Engineer: The target is a PIN domain-containing protein from Candidatus Thermoplasmatota, and the binder is a 121-residue nanobody.

Target sequence: MRAVILDTNALMMPYQFGINIERELSRLLGVCRIIVPTAVVEEVEKLSQQDGEVGRAATLGLSIIKKRGFRLMECAHKGDDGVIEAALKVDGAIVTNDKELKQKAKELELSVIYLRGGNRLEMEEELL

Starting nanobody: EVQLVESGGGVVQPGGSLRLSCAASGFEDEINISYWYRQAAGIERELIARIVNEKRRPYVDSVKGRFTISRDNSENTMYLQMNSLRAEDTGLYYCAKILFDNDKHKIGLIWGQGTLVTVSS

Predicted complex (target, then binder):
């Protein structure tokens, strides 16, 4: 069973692009563990307080975490480093469209799952 | 200070064996993911093996079955056992480990200086 780590960017995708993130992950990986670092939850909660599209995207993302029961994981680091820490600890792939996080993950031999064409998740596996 | 020191390189005939060591000091992080790279002349440094966890130690196809990565946590040392060596294994071998740089709030790789392996008749 493969583990996947969601960053803030990934949690905004359902609203922003109208995708079902669980269905796309299931298509790519079959049964997988979906993990959200607690620092990411905190960031999305802060964003949900904003007006407009960002607030609505974050609010939907939070609702999905709660209703689908995604596993939360506390990490020593925050932001991108927290996402990387989680992925390293569980040997998981990172779900993100953030260019810098993708490059950092690749440098550390972590697999990345990203949104392509606005409607499909694609996976870039580590080389080794 | 954080440091990695490779040793065990040398000259060996084809078919021979070498055991490389990578001694680590100054690391305080609980995450212990370790890597061996090699660099042949005129080629970019390539990852050849790593320890992801006790159950997952992937190898590049060209060394699979010949090289074994291992570690001794009580000595903070990682090893690369190289058997059935070939001329194309000649190169500079580097170990690397993940370091969380708490002062800069960044994660990255720390590298040793490398140890030379020459496979020659």
């Amino acid at each position: 069973m493969r583990a996947v780590i969601l960053d803030t960017n990934a949690l905004m995708m359902p609203y922003q692009f109208g995708i079902n993130i669980e269905r796309e992950l299931s298509r790519l990986l079959g049964v997988c563990r979906i993990i959200v670092p607690t620092a990411v939850v905190e960031e999305v909660e802060k964003l949900s307080q904003q007006d407009g599209e960002v607030g609505r995207a974050a609010t939907l993302g939070l609702s999905i975490i709660k209703k689908r029961g995604f596993r939360l994981m506390e990490c020593a680091h925050k932001g991108d480093d927290g996402v990387i820490e989680a992925a390293l600890k569980v040997d998981g792939a990172i779900v993100t469209n953030d260019k810098e996080l993708k490059q950092k993950a690749k440098e550390l031999e972590l697999s990345v799952i990203y949104l392509r064409g606005g409607n499909r998740l694609e996976m870039e596996e580590e080389l080794l | 200070e954080v440091q990695l020191v490779e040793s065990g390189g040398g000259v060996v005939q084809p078919g021979g064996s070498l055991r490389l060591s990578c001694a680590a000091s100054g690391f305080e992080d609980e995450i212990n993911i370790s890597y061996w790279y090699r660099q042949a002349a005129g080629i970019e440094r390539e990852l050849i093996a790593r320890i992801v966890n006790e159950k997952r130690r992937p190898y590049v196809d060209s060394v699979k079955g010949r090289f074994t990565i291992s570690r001794d946590n009580s000595e903070n040392t990682m090893y690369l056992q190289m058997n059935s060596l070939r001329a194309e294994d000649t190169g500079l071998y580097y170990c690397a480990k993940i370091l969380f740089d708490n002062d800069k709030h960044k994660i990255g790789l720390i590298w040793g200086q490398g140890t030379l392996v020459t496979v020659s008749s």

How does it sit on the target?

Analyst: All three CDR loops take part. Numbering runs sequentially along each chain, with no antibody scheme. In CDR1, E30 and I31 meet target K89, I33 rests on target L88, and Y35 hydrogen-bonds to the backbone of target L108. In CDR2, R50 and R56 form salt bridges with target E126, R56 also pairs with target D91, and P58 joins framework L47 against target L128. CDR3 lays F100, I107 and L109 across a largely helical surface including target I84, L88 and L108. These structures and every effect on binding are a prediction model's presumably sensible guesses, and none is a measurement.

Engineer: Call the best design so far the template. What does K106Y in CDR3 do to it?

Analyst: Computed binding goes down sharply. The lysine only grazes target D81, yet with tyrosine the nanobody has no reliable placement. A positive charge near that acidic residue may matter more than the light contact suggests.

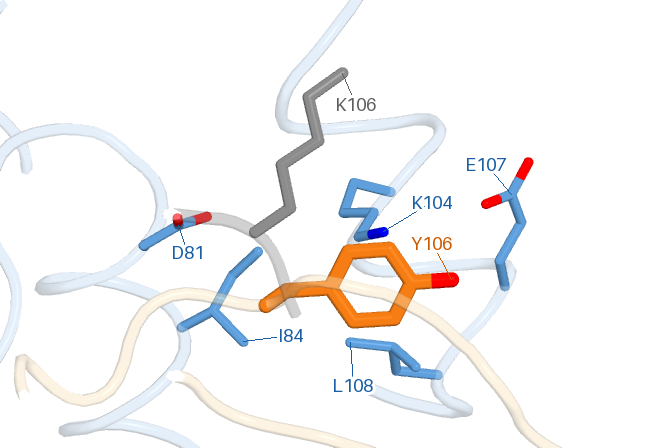
K106Y laid onto the earlier pose near target D81, I84, K104, E107 and L108, with the old side chain gray, the new one orange and target residues blue. In every panel, a dashed line is a polar contact in that particular model; the discussion ignores those that don't recur across predictions.

Engineer: And P58N, in CDR2?

Analyst: It is a better predicted binder and becomes the template. Asparagine lies against target L128 as proline does, so the differences are elsewhere. Framework Y37 gains a hydrogen bond to target E109, and framework L47 reaches target L127. Binder E30 loses its salt bridge to target K89, and binder R50 its links to target E109 and E126. Removing proline's backbone constraint may let the interface resettle.

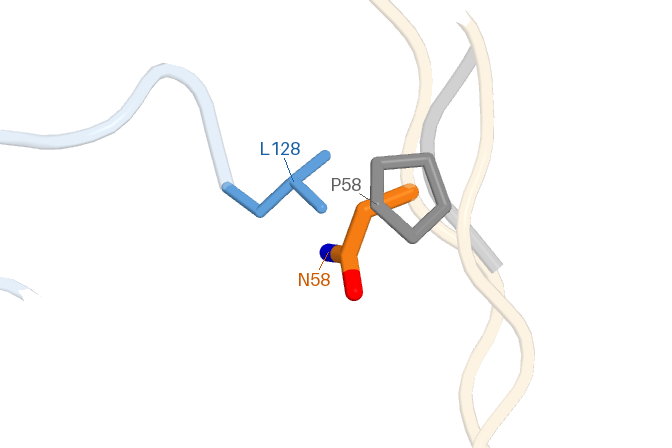
P58N beside target L128.

Engineer: How does E54L, in the same loop, fare?

Analyst: It scores below the template and is dropped. Neither side chain has a lasting contact with the target, so the contacts don't explain the loss.

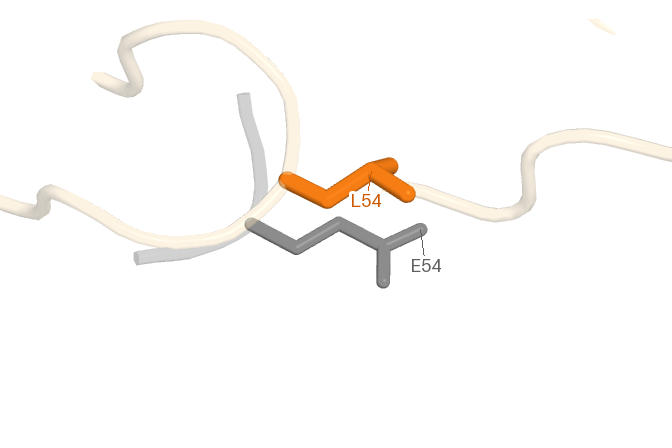
E54L, with no target residue near enough to show.

Engineer: What about I107L in CDR3?

Analyst: It is expected to be a much weaker binder. Isoleucine nestles among target H77, D81, I84 and E85, while the leucine variant cannot be placed with confidence. The two are equal in size and similarly hydrophobic, so this site probably depends on shape, with isoleucine branching closer to the backbone.

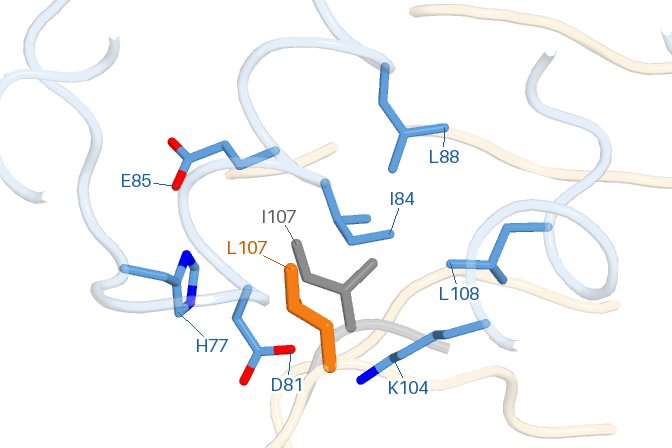
I107L among target H77, D81, I84, E85, L88, K104 and L108.

Engineer: And its neighbor, with G108I?

Analyst: Predicted affinity is about unchanged, so glycine stays. Either residue just brushes target L108. Meanwhile binder L109 loses its contact with that leucine, and binder L47 leaves target L127. The added bulk finds no real packing of its own.

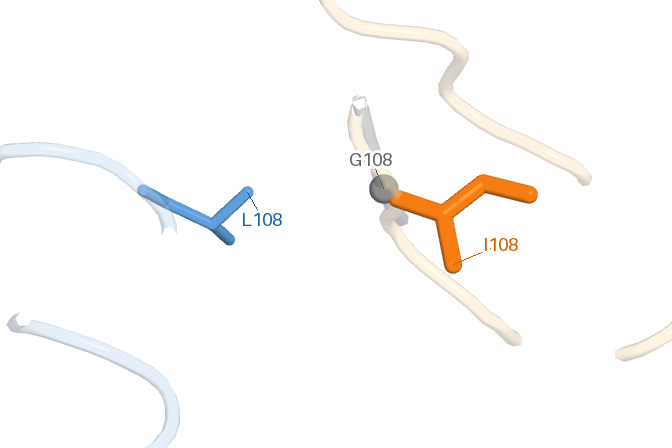
G108I near target L108.

Engineer: One position further along CDR3, what does L109K do?

Analyst: Computed binding goes up, and the mutation joins P58N in the template. Lysine keeps leucine's contact with target L108, adding a hydrogen bond to the backbone of target E107 and a salt bridge with target E109. Its carbon chain can stand in for leucine while its charged tip finds polar partners. That apparently outweighs the lost contacts of binder L47 with target L127 and binder I98 with target L88.

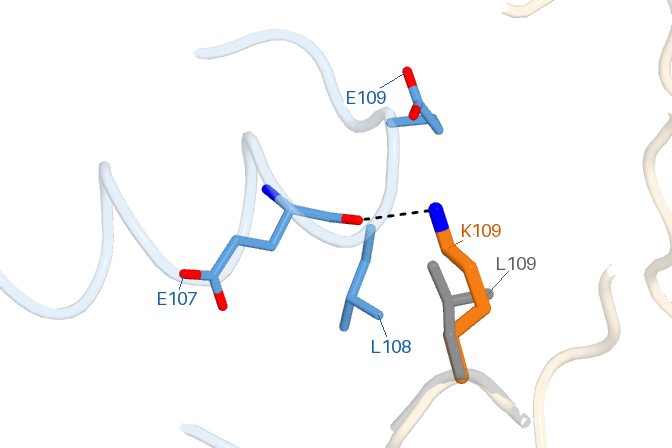
L109K with target E107, L108 and E109.

Engineer: How does F100V in CDR3 compare?

Analyst: It is a poorer predicted binder. Phenylalanine covers target E85 and L88, whereas valine only skims target H77. Binder I98 regains target L88, but binder I107 slips off target D81. Valine seems too short to replace the ring, which stays.

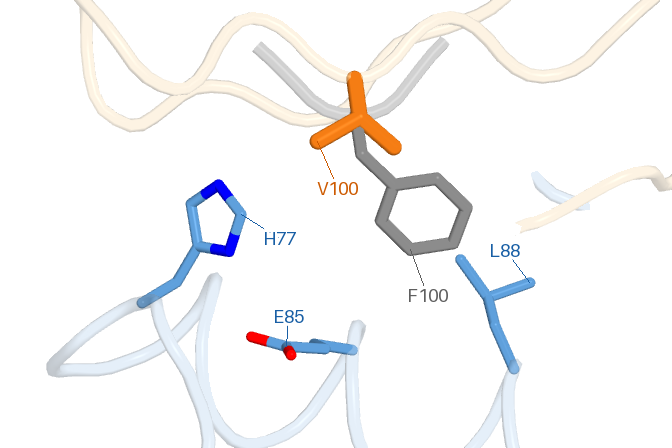
F100V near target H77, E85 and L88.

Engineer: Back in CDR2, what happens with V52G?

Analyst: Predicted affinity is lower, so valine remains. It has no persistent target contact in the template, and glycine only edges up to target D91. Binder N53 gains hydrogen bonds to target K89 and D91, but binder R56 loses its salt bridge to target D91, and binder I107 loses target H77 and E85. Valine may help hold the loop in a favorable position.

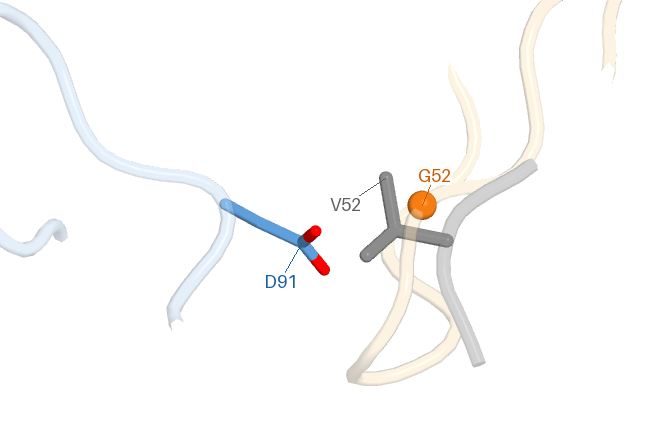
V52G near target D91, with the old binder laid onto the new pose.

Engineer: What does E54L do now that the template carries L109K?

Analyst: It scores far below the template. Again neither residue engages the target steadily, leaving the drop unexplained by contacts. Leucine is disfavored in both backgrounds, and glutamate stays.

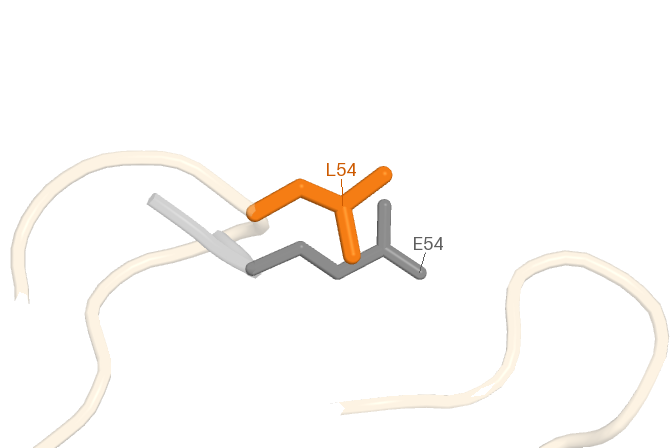
E54L in the L109K background, with no target residue within drawing range.

Engineer: And N102P in CDR3?

Analyst: Computed binding holds roughly level, and the template is unchanged. Proline leans on target H77, where asparagine has no consistent contact. The loop appears to tolerate the rigid ring, but an extra contact need not bring a gain.

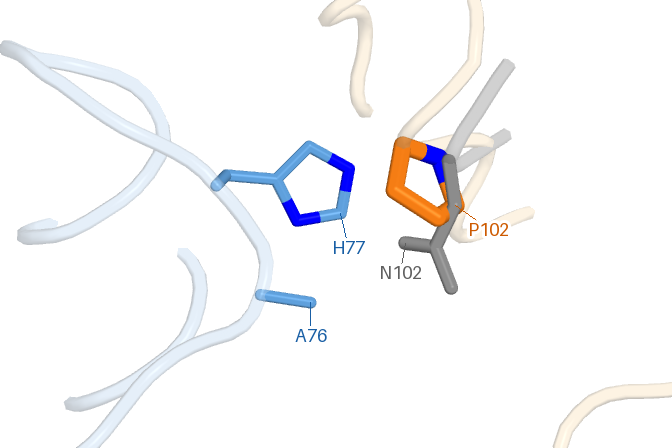
N102P beside target A76 and H77.

Engineer: What comes of reversing a CDR3 charge with K106E?

Analyst: That gives a far poorer predicted binder. Glutamate makes glancing contact with target H77 and D81, as lysine does with the latter, but puts a negative charge near an aspartate. Both tyrosine and glutamate remove the positive charge, which supports the inference that it is useful here.

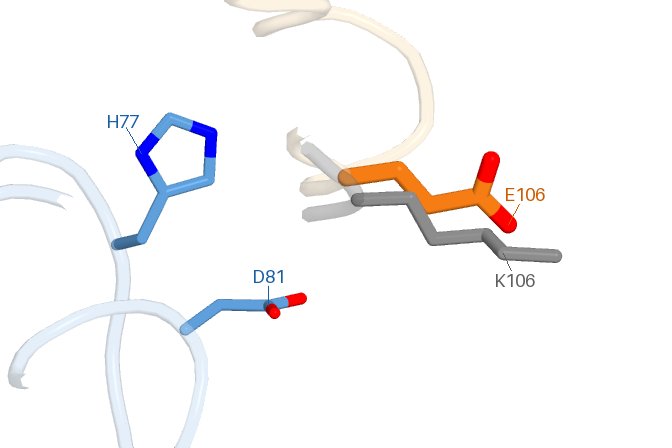
K106E near target H77 and D81.

Engineer: How about R56Y in CDR2?

Analyst: Predicted affinity is much lower. Arginine both lies against target D91 and forms a salt bridge with it, while the tyrosine variant has no dependable pose. A neutral ring cannot reproduce that charge pairing, which likely anchors CDR2.

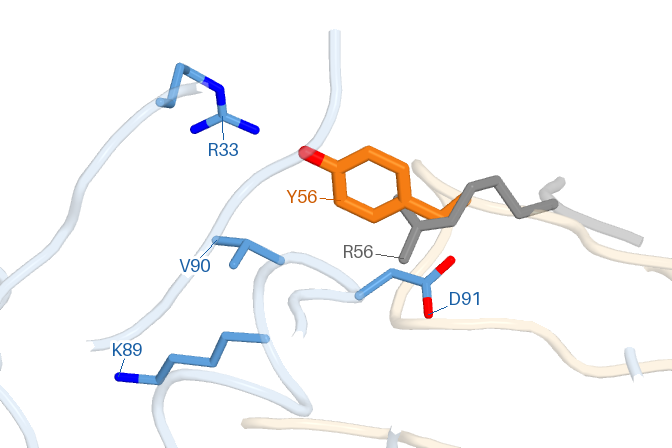
R56Y with target R33, K89, V90 and D91.

Engineer: What does H105S in CDR3 change?

Analyst: It scores about even with the template and is not carried forward. Histidine lightly meets target H77 and D81. Serine keeps only the latter contact, and binder I98 returns to target L88. The histidine ring seems to contribute little.

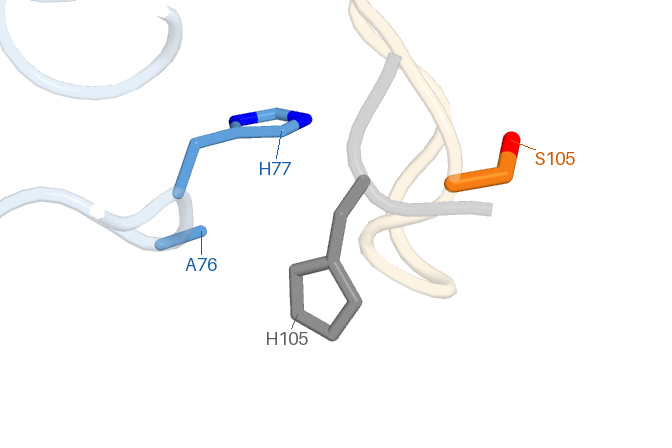
H105S near target A76 and H77.

Engineer: And the step to K109Y, also in CDR3?

Analyst: Computed binding goes down steeply, so lysine stays. Its contacts with target E107, L108 and E109 give way to a complex too uncertain to interpret. With leucine also scoring below lysine, this site appears to favor a flexible, positive side chain over hydrophobic bulk.

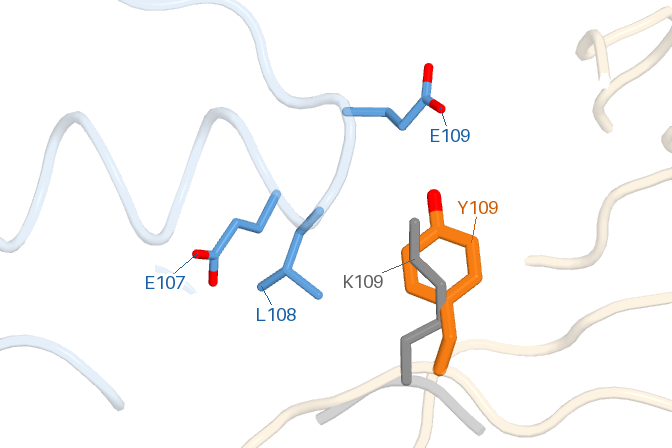
K109Y with target E107, L108 and E109.

Engineer: What about N58Q in CDR2?

Analyst: It is expected to be a weaker binder. Asparagine rests on target L128, while glutamine, one carbon longer, hydrogen-bonds to target D91 instead. The new bond apparently doesn't repay the lost packing. Since proline also contacts that leucine, packing alone can't explain asparagine's advantage.

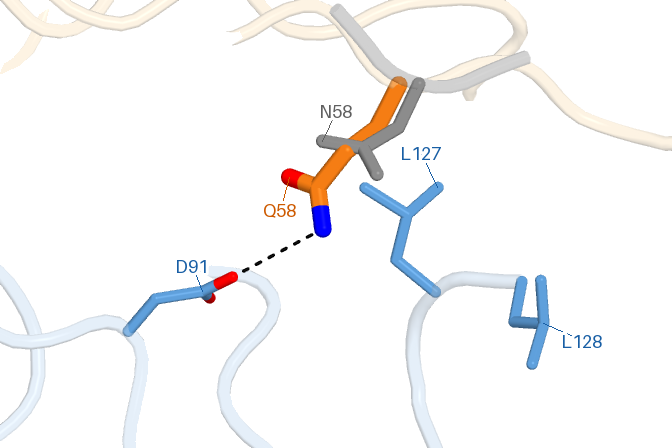
N58Q among target D91, L127 and L128.

Engineer: And D101G in CDR3?

Analyst: Predicted affinity is higher, and the mutation is kept. Glycine, like aspartate, has only faint contact with target H77, but the backbones of binder N102 and H105 now hydrogen-bond to that histidine, and binder F100 extends onto target K89. Glycine's flexibility may let the loop close in. Shedding a negative charge near an acidic surface could also help.

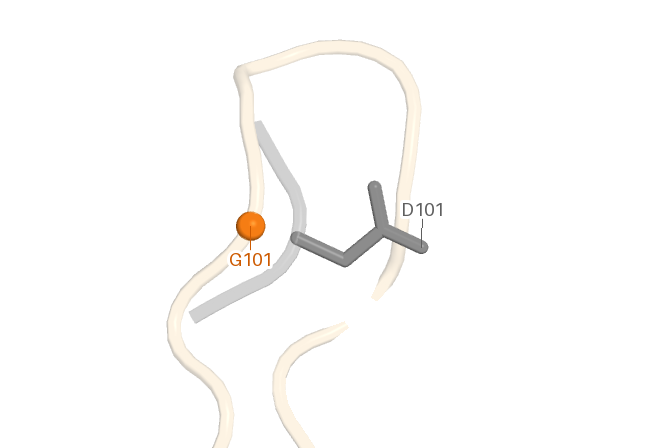
D101G, with no target residue close enough to appear.

Engineer: Which design comes out best overall?

Analyst: P58N+L109K+D101G, which scores far above the starting nanobody, with a moderately confident predicted interface.

Final sequence: EVQLVESGGGVVQPGGSLRLSCAASGFEDEINISYWYRQAAGIERELIARIVNEKRRNYVDSVKGRFTISRDNSENTMYLQMNSLRAEDTGLYYCAKILFGNDKHKIGKIWGQGTLVTVSS

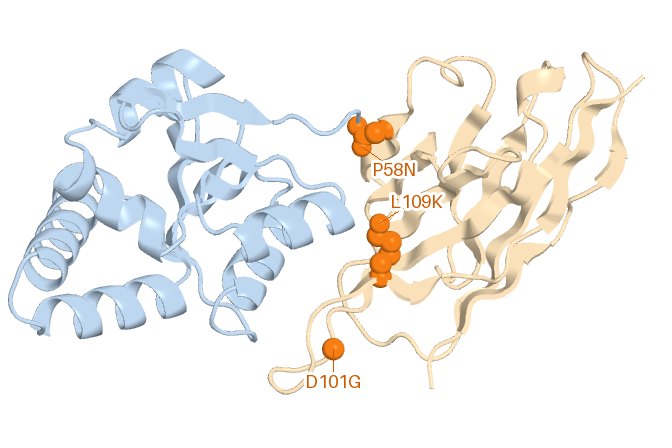
The whole final complex, with the target pale blue, the binder pale orange and the changes P58N+L109K+D101G as orange spheres.

Engineer: So what does this target want from a binder?

Analyst: The predictions favor closely fitted hydrophobic side chains with positive charges around them. Binder position 107 suits isoleucine against target H77, D81, I84 and E85, and position 100 suits a large ring over target E85, L88 and K89. Binder I31, I33, Y35, Y37 and L47 add further contacts, though no mutation tests them.

The target's acidic residues favor binder R56 at D91, binder K106 near D81 and binder K109 at E109. Backbone freedom seems useful too, with asparagine preferred at binder position 58 and glycine at 101, where the neighboring backbone bonds to target H77.

The predictions argue against replacing those positive charges, shrinking binder F100, altering the branching of binder I107 or lengthening binder N58. They also favor keeping binder V52 and E54, even though neither holds the target directly in the final design.